# Side-chain changes in a nanobody against membrane-anchored ubiquitin-fold protein 2

The target is membrane-anchored ubiquitin-fold protein 2 from Poaceae: MASGGGGGGGMEAVEVRFRLDDGSDIGPSMHDQATTVTALKEFVLARWPQGKEIAPRTVNDVTIINAGQVLENNRTLAESRNLAAESPEGPITMHVVVRRSRPERRVKQPPKARPPERIGCGCTIL

The starting nanobody, numbered sequentially along its chain: QVQLVESGGGLVQPGGSLRLSCAASGYTFDDYFMNWVRQPPGKGLEWVSGITSLGLYKTYADSVEGRFTIIRDNDKKMVYLQMTSLKTEDTAVYYCAREKYGGPSRTVSGLDVEGQGTQVTVSS

This is the structural model for those sequences.
């Protein structure tokens, strides 16, 4: 059992592969469907490959994307699945995006430029 | 500044138990993986155990797996090492250490060893 079993409903564990932005994978591995996204992010942190140029330090450094949706920390794996988009066989592939945090005193940095943001009124009014 | 203060060491007989403590201050404790390392007499540092920032995953050197348990309390900014079934080869100065960078350690090279350590002596 990967996490605490609050939901007694007997949901079976599912196999998840976490694909990093360089094309490498963490997993595949089995996860209880009641597992929170926070716990999935901690799993990614615990299994992060050594020697990568960028390595996350905390849950806040990790973003998991499944079927085009950014997963929210307080939701479960069950709530974060897109059954219509899943292959009937093989693991669920989720994508992982990370940001770097340094271990010493933090130096304030300007935020990274956001992707193009023709967000309606907000960007136009800026 | 970063401070890590280890305590709880002592003299125990083989087969005994001991719980080490590490009090952390001077940094955002919740942001870092934490580890225990040890230095046996006349040897270099060796990695013992690690724990993720929220405490959900734990790792152990093969020589201690099944006997030692790492625990953290983020509210109190504490790391613990519960040791059982102690052996003479566990004799060492034990240090807690924070992870320098993200990702799993399992080696001492990725760790900041800051404190004075606490002596554990396992002897009849």
């Amino acid at each position: 059992m990967a996490s605490g079993g609050g939901g007694g409903g007997g949901m079976e564990a599912v196999e998840v592969r976490f694909r990093l932005d360089d094309g490498s994978d963490i997993g595949p591995s089995m996860h209880d469907q009641a597992t929170t996204v926070t716990a999935l992010k901690e799993f990614v942190l615990a299994r992060w490959p050594q020697g990568k140029e960028i390595a996350p330090r905390t849950v806040n450094d990790v973003t998991i994307i499944n079927a085009g949706q950014v997963l929210e920390n307080n939701r479960t794996l069950a709530e974060s699945r897109n059954l219509a988009a899943e292959s009937p066989e093989g693991p669920i592939t989720m994508h992982v995006v990370v940001r770097r945090s340094r271990p010493e005193r933090r130096v304030k940095q300007p935020p990274k430029a956001r992707p193009p943001e023709r967000i309606g009124c907000g960007c136009t009014i800026l | 500044q970063v401070q890590l203060v280890e305590s709880g060491g002592g003299l125990v007989q083989p087969g005994g138990s001991l719980r080490l403590s590490c009090a952390a201050s001077g940094y955002t404790f919740d942001d870092y993986f934490m580890n225990w390392v040890r230095q046996p007499p006349g040897k270099g540092l060796e990695w013992v155990s690690g724990i993720t920032s929220l405490g959900l995953y734990k790792t152990y050197a093969d020589s201690v797996e099944g006997r030692f348990t790492i625990i953290r309390d983020n509210d109190k900014k504490m790391v613990y090492l519960q040791m059982t079934s102690l052996k003479t080869e566990d004799t060492a100065v034990y240090y807690c250490a924070r992870e320098k960078y993200g990702g799993p350690s399992r080696t001492v090279s990725g760790l900041d060893v800051e404190g004075q350590g606490t002596q554990v002596t396992v002897s009849s």

All structures and binding effects here are computed, and only experiment could confirm them.

## 1. Y32R and F33R

Combining Y32R and F33R reduces predicted binding relative to the starting nanobody, the first reference. There, binder Y32 rests against target R57, and binder F33 covers target L45 and A46. The candidate has no reliable modelled placement. Positive charges beside an arginine and over a nonpolar patch could each be responsible.

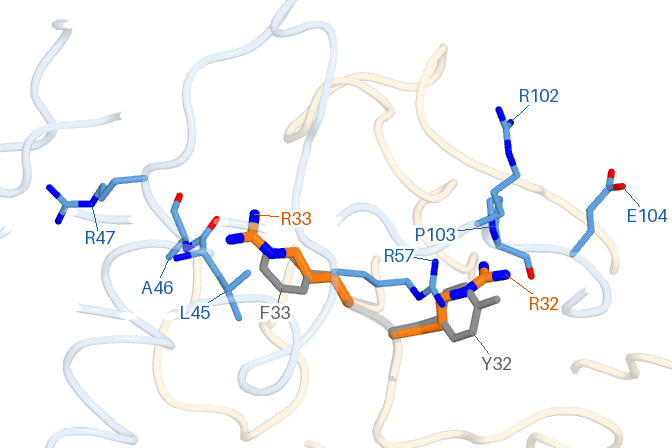
Y32R and F33R overlaid on the reference pose near target L45, A46 and R57, with old side chains gray, new ones orange and target residues blue. Each close-up shows one of several predicted models, with close polar atoms joined by dashes; a bond that most other predictions lack is treated as absent in the text.

## 2. G55A

With G55A, predicted binding is reduced. Binder G55 only grazes target E42, and the alanine candidate cannot be positioned with confidence. The loop may need the small size or backbone freedom of glycine.

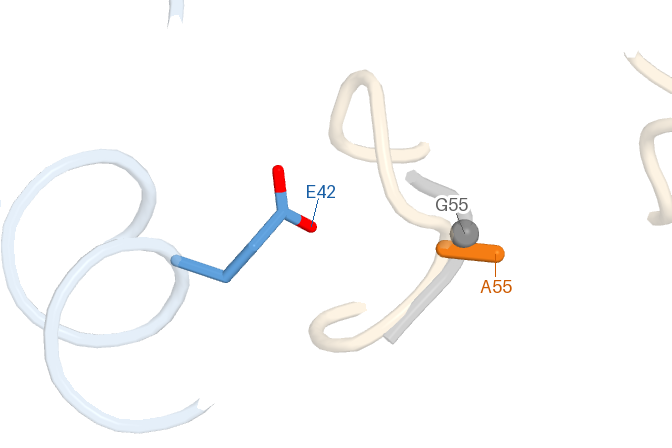
G55A overlaid on the reference pose beside target E42.

## 3. F33W

The change F33W lowers predicted binding. Binder F33 lies against target L45 and A46, whereas the tryptophan's contacts are uncertain. Both residues are aromatic, so the larger ring may simply fit poorly against this helix.

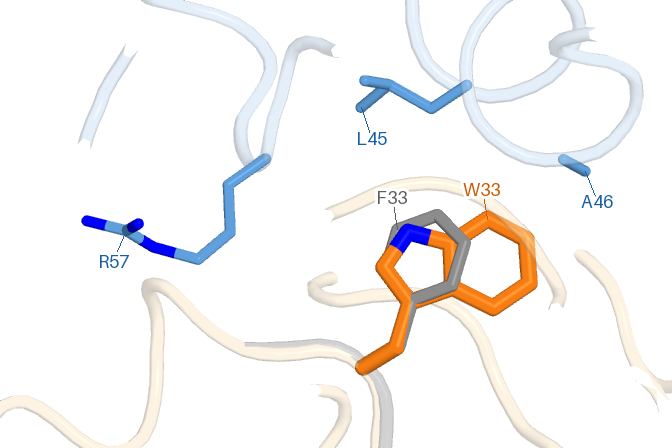
F33W on the reference pose, with target L45, A46 and R57.

## 4. D31V and Y57F

Predicted binding falls when D31V and Y57F are made together. In the reference, binder D31 touches target T58, while binder Y57 hydrogen-bonds to the backbone of target A39 and lies across E42, F43 and A46. Both changes remove polar groups, but the candidate has no dependable pose and does not separate their effects.

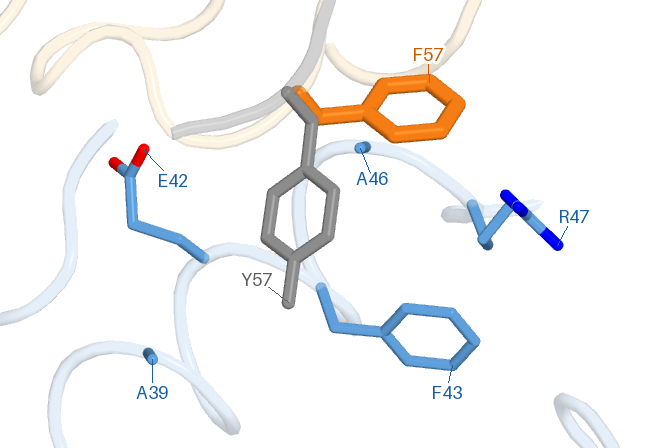
Y57F on the reference pose, with target A39, E42, F43 and A46.

## 5. Y57T

The Y57T candidate shows reduced predicted binding, and its placement is unresolved. Threonine keeps a hydroxyl but is probably too short to reach the backbone of target A39 or to cover E42, F43 and A46 as the tyrosine ring does.

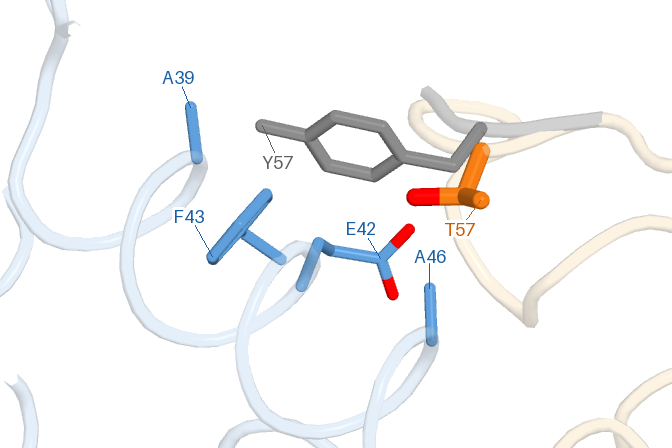
Y57T overlaid on the reference pose near target A39, E42, F43 and A46.

## 6. L54I and G55Y

Together, L54I and G55Y reduce predicted binding. Binder L54 contacts target E42 and V59 and hydrogen-bonds to E42 through its backbone, with binder G55 just brushing E42. No trustworthy pose emerges for the pair. Branching near the backbone at 54 or bulk at 55 could distort the loop.

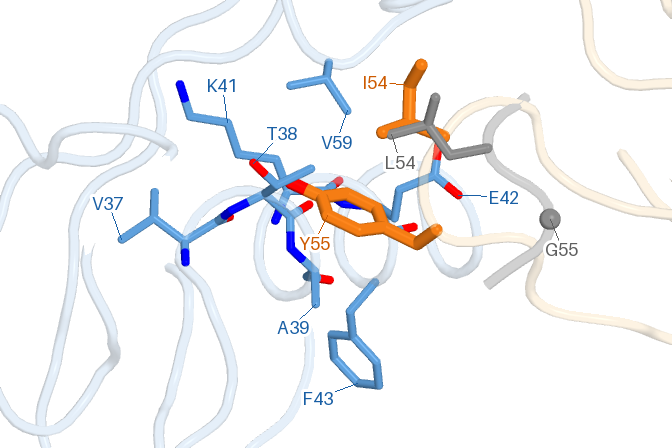
L54I and G55Y on the reference pose, near target T38, E42 and V59.

## 7. L56K and Y101L

For L56K with Y101L, predicted binding is reduced. Binder L56 sits against target A39 and E42, and binder Y101 against target P103, but the replacements cannot be located reliably. Lysine might attract E42, yet any such benefit seems outweighed by the loss of packing at one or both positions.

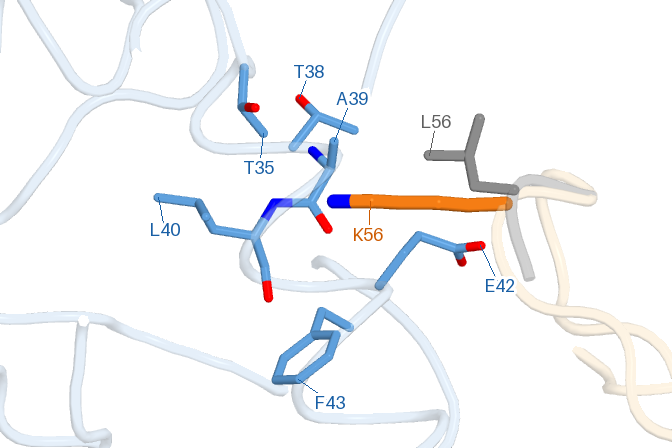
L56K on the reference pose, near target T38, A39 and E42.

## 8. L54Y

Making L54Y reduces predicted binding. The leucine fits against target E42 and V59, while the tyrosine candidate's arrangement is uncertain. A long, rigid ring may crowd this spot and disturb the binder's backbone hydrogen bond to E42.

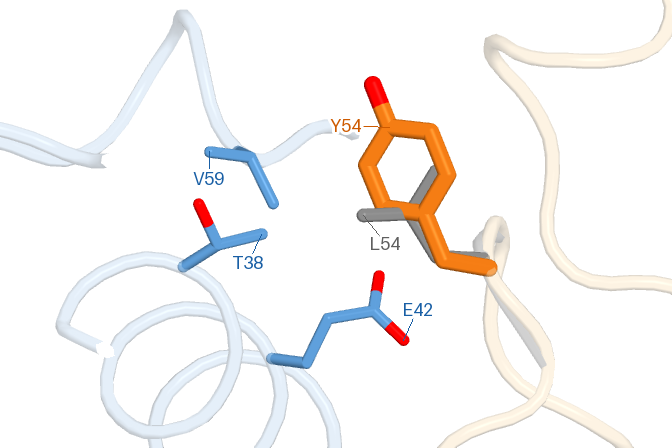
L54Y overlaid on the reference pose with target T38, E42 and V59.

## 9. Y101T

Y101T leaves predicted binding essentially unchanged. The pose shifts, and the tyrosine's contact with target P103 gives way to a glancing one between threonine and target R57. The ring at binder position 101 therefore appears dispensable. The starting nanobody remains the reference.

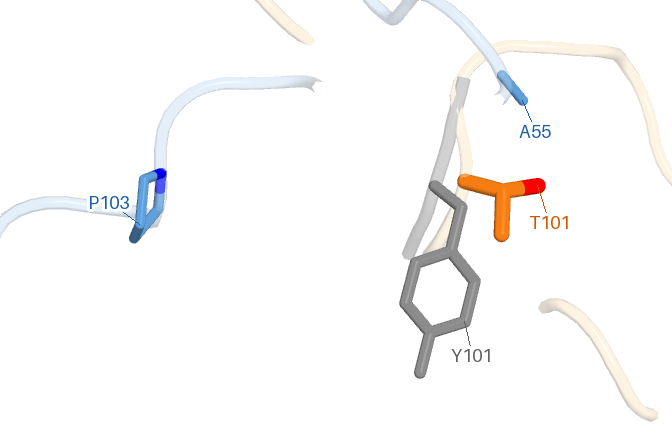
Y101T with target A55 and P103.

## 10. S53Q and P104F

S53Q and P104F together greatly improve predicted binding, and this candidate becomes the reference. Binder S53 hydrogen-bonds to the backbone of target R57; in the shifted pose, Q53 instead touches target T58 and bonds through its own backbone to target E42. Binder L56 also gains a backbone hydrogen bond to E42.

Binder P104 contacts target A46 and R47, whereas F104 rests on A46. Exchanging proline for phenylalanine frees the backbone and offers a broad nonpolar face, which may help the nanobody settle against the helix. This candidate alone cannot apportion the gain.

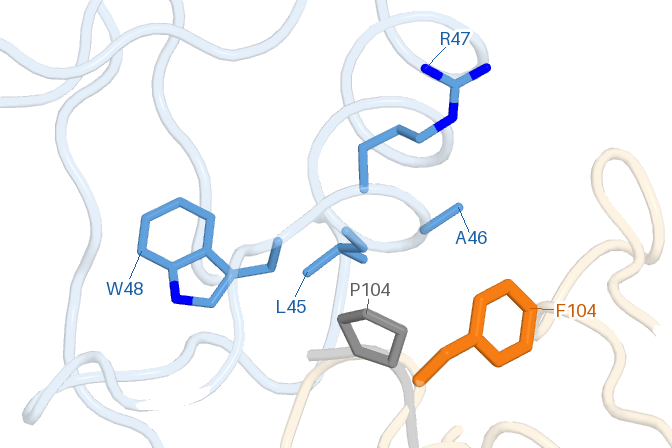
P104F with target L45, A46, R47 and W48.

## 11. Q53S

Restoring serine with Q53S improves predicted binding by a large margin, giving a new reference. Binder residue 53 keeps its backbone hydrogen bond to target E42 and loses its contact with target T58. These contacts do not explain the gain, although a small side chain may be easier to accommodate.

The reference now differs from the start only by P104F, so that change accounts for the net improvement to this point.

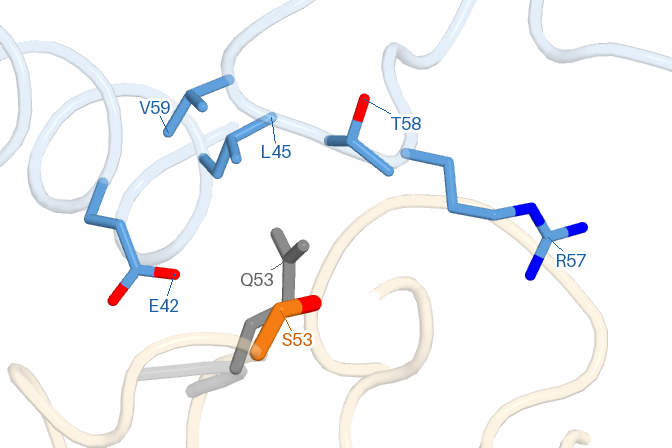
Q53S with target E42, R57, T58 and V59.

## 12. F33M

Predicted binding is reduced by F33M. Methionine touches target L45, as phenylalanine does, but the pose moves and binder S53 gains a hydrogen bond to target E42. Taken with the arginine and tryptophan candidates, this suggests a preference for a flat, nonpolar ring of moderate size. F33 is retained.

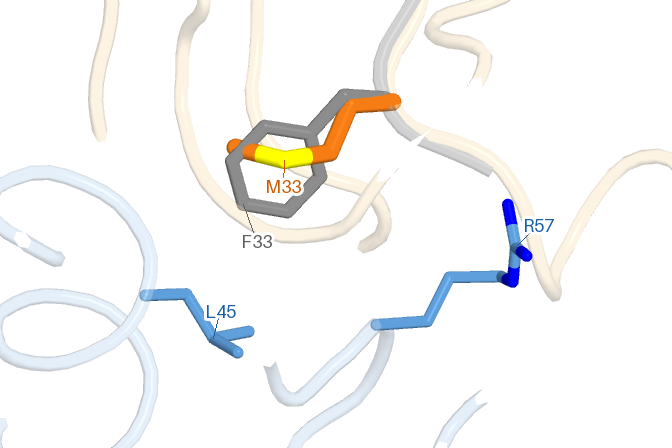
F33M near target L45 and R57, with the reference binder overlaid on the new pose.

## 13. Y101Q

With Y101Q, predicted binding improves, and the change is carried into the reference. Both tyrosine and glutamine make only marginal contact with target R57, but elsewhere binder Y32 comes to lie against target E104. The benefit may thus be indirect. Threonine was neutral here in the starting nanobody, so removing the ring may not be sufficient in itself.

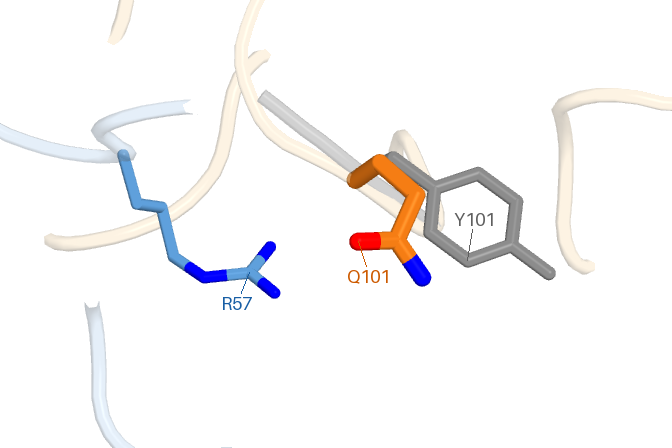
Y101Q near target R57, with the reference binder overlaid on the new pose.

## 14. R98Q

R98Q sharply reduces predicted binding. Binder R98 forms a salt bridge with target E104, despite lying near the positive charge of target R106. Glutamine makes no lasting contact with the target, the pose shifts, and binder Y32 loses its packing against E104. The charge pair probably anchors this side of the interface, and the reference keeps R98.

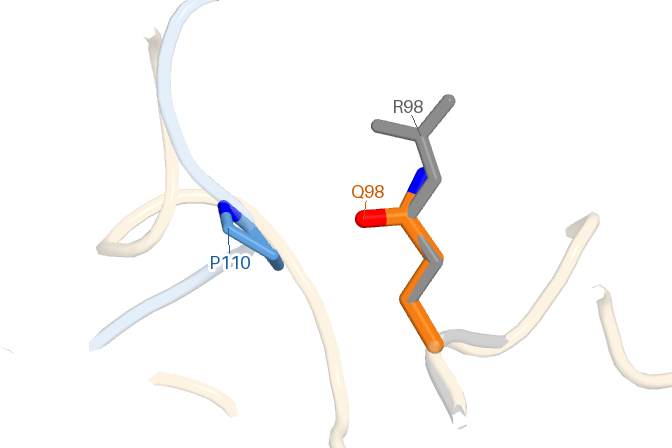
R98Q with target P110, the reference binder overlaid on the new pose.

## 15. Y57F

Made alone, Y57F leaves predicted binding about the same, and the reference stands. Phenylalanine gives up the hydrogen bond to the backbone of target A39 but still covers E42, F43 and A46. Set beside Y57T, this implies that the ring matters more than the hydroxyl. It also casts suspicion on D31V in candidate 4, although that comparison used a different reference.

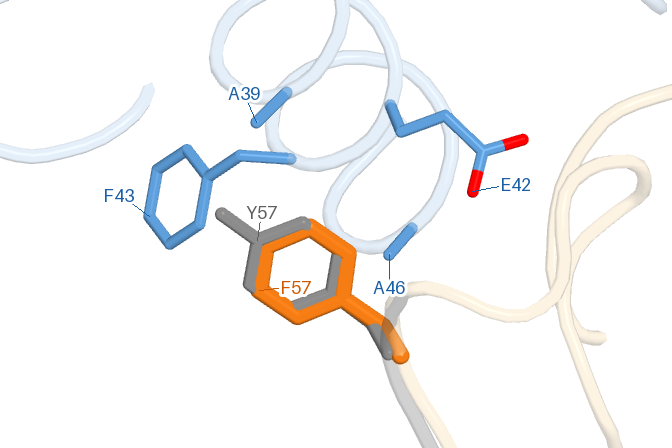
Y57F with target A39, E42, F43 and A46.

## The resulting design and the target's preferences

The best design is candidate 13, which carries Y101Q and P104F and has greatly improved predicted binding over the start, with a confidently modelled interface.

Its sequence is: QVQLVESGGGLVQPGGSLRLSCAASGYTFDDYFMNWVRQPPGKGLEWVSGITSLGLYKTYADSVEGRFTIIRDNDKKMVYLQMTSLKTEDTAVYYCAREKQGGFSRTVSGLDVEGQGTQVTVSS

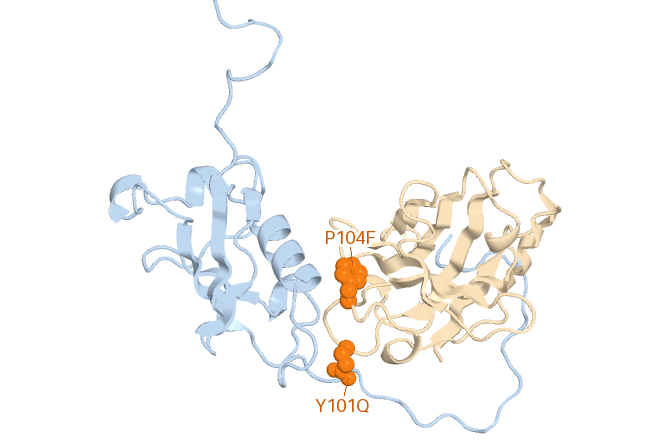
The whole final complex, with the target pale blue, the binder pale orange, and the Y101Q and P104F side chains as orange spheres.

The predictions favor a binder that covers the target's helical face around E42, L45 and A46 with nonpolar and aromatic side chains. Phenylalanine suits binder position 104, where it lies on target A46 and makes a backbone hydrogen bond to target Q50. Binder position 33 prefers phenylalanine to tryptophan or methionine, and position 57 accepts tyrosine or phenylalanine but fares worse with threonine.

Target E42 is the polar centre, hydrogen-bonded by binder T52 and the backbones of binder S53, L54 and L56. The favored loop keeps serine at 53, glycine at 55 and leucines at 54 and 56. A second anchor is target E104, held by the charge of binder R98 and a hydrogen bond from binder Y32. Binder position 101 needs no ring, and glutamine serves well there.

The predictions argue against neutralizing binder R98 or enlarging binder positions 53 to 55. Less certainly, because these changes come only in pairs, they also disfavor positive charge at binder positions 32, 33 and 56.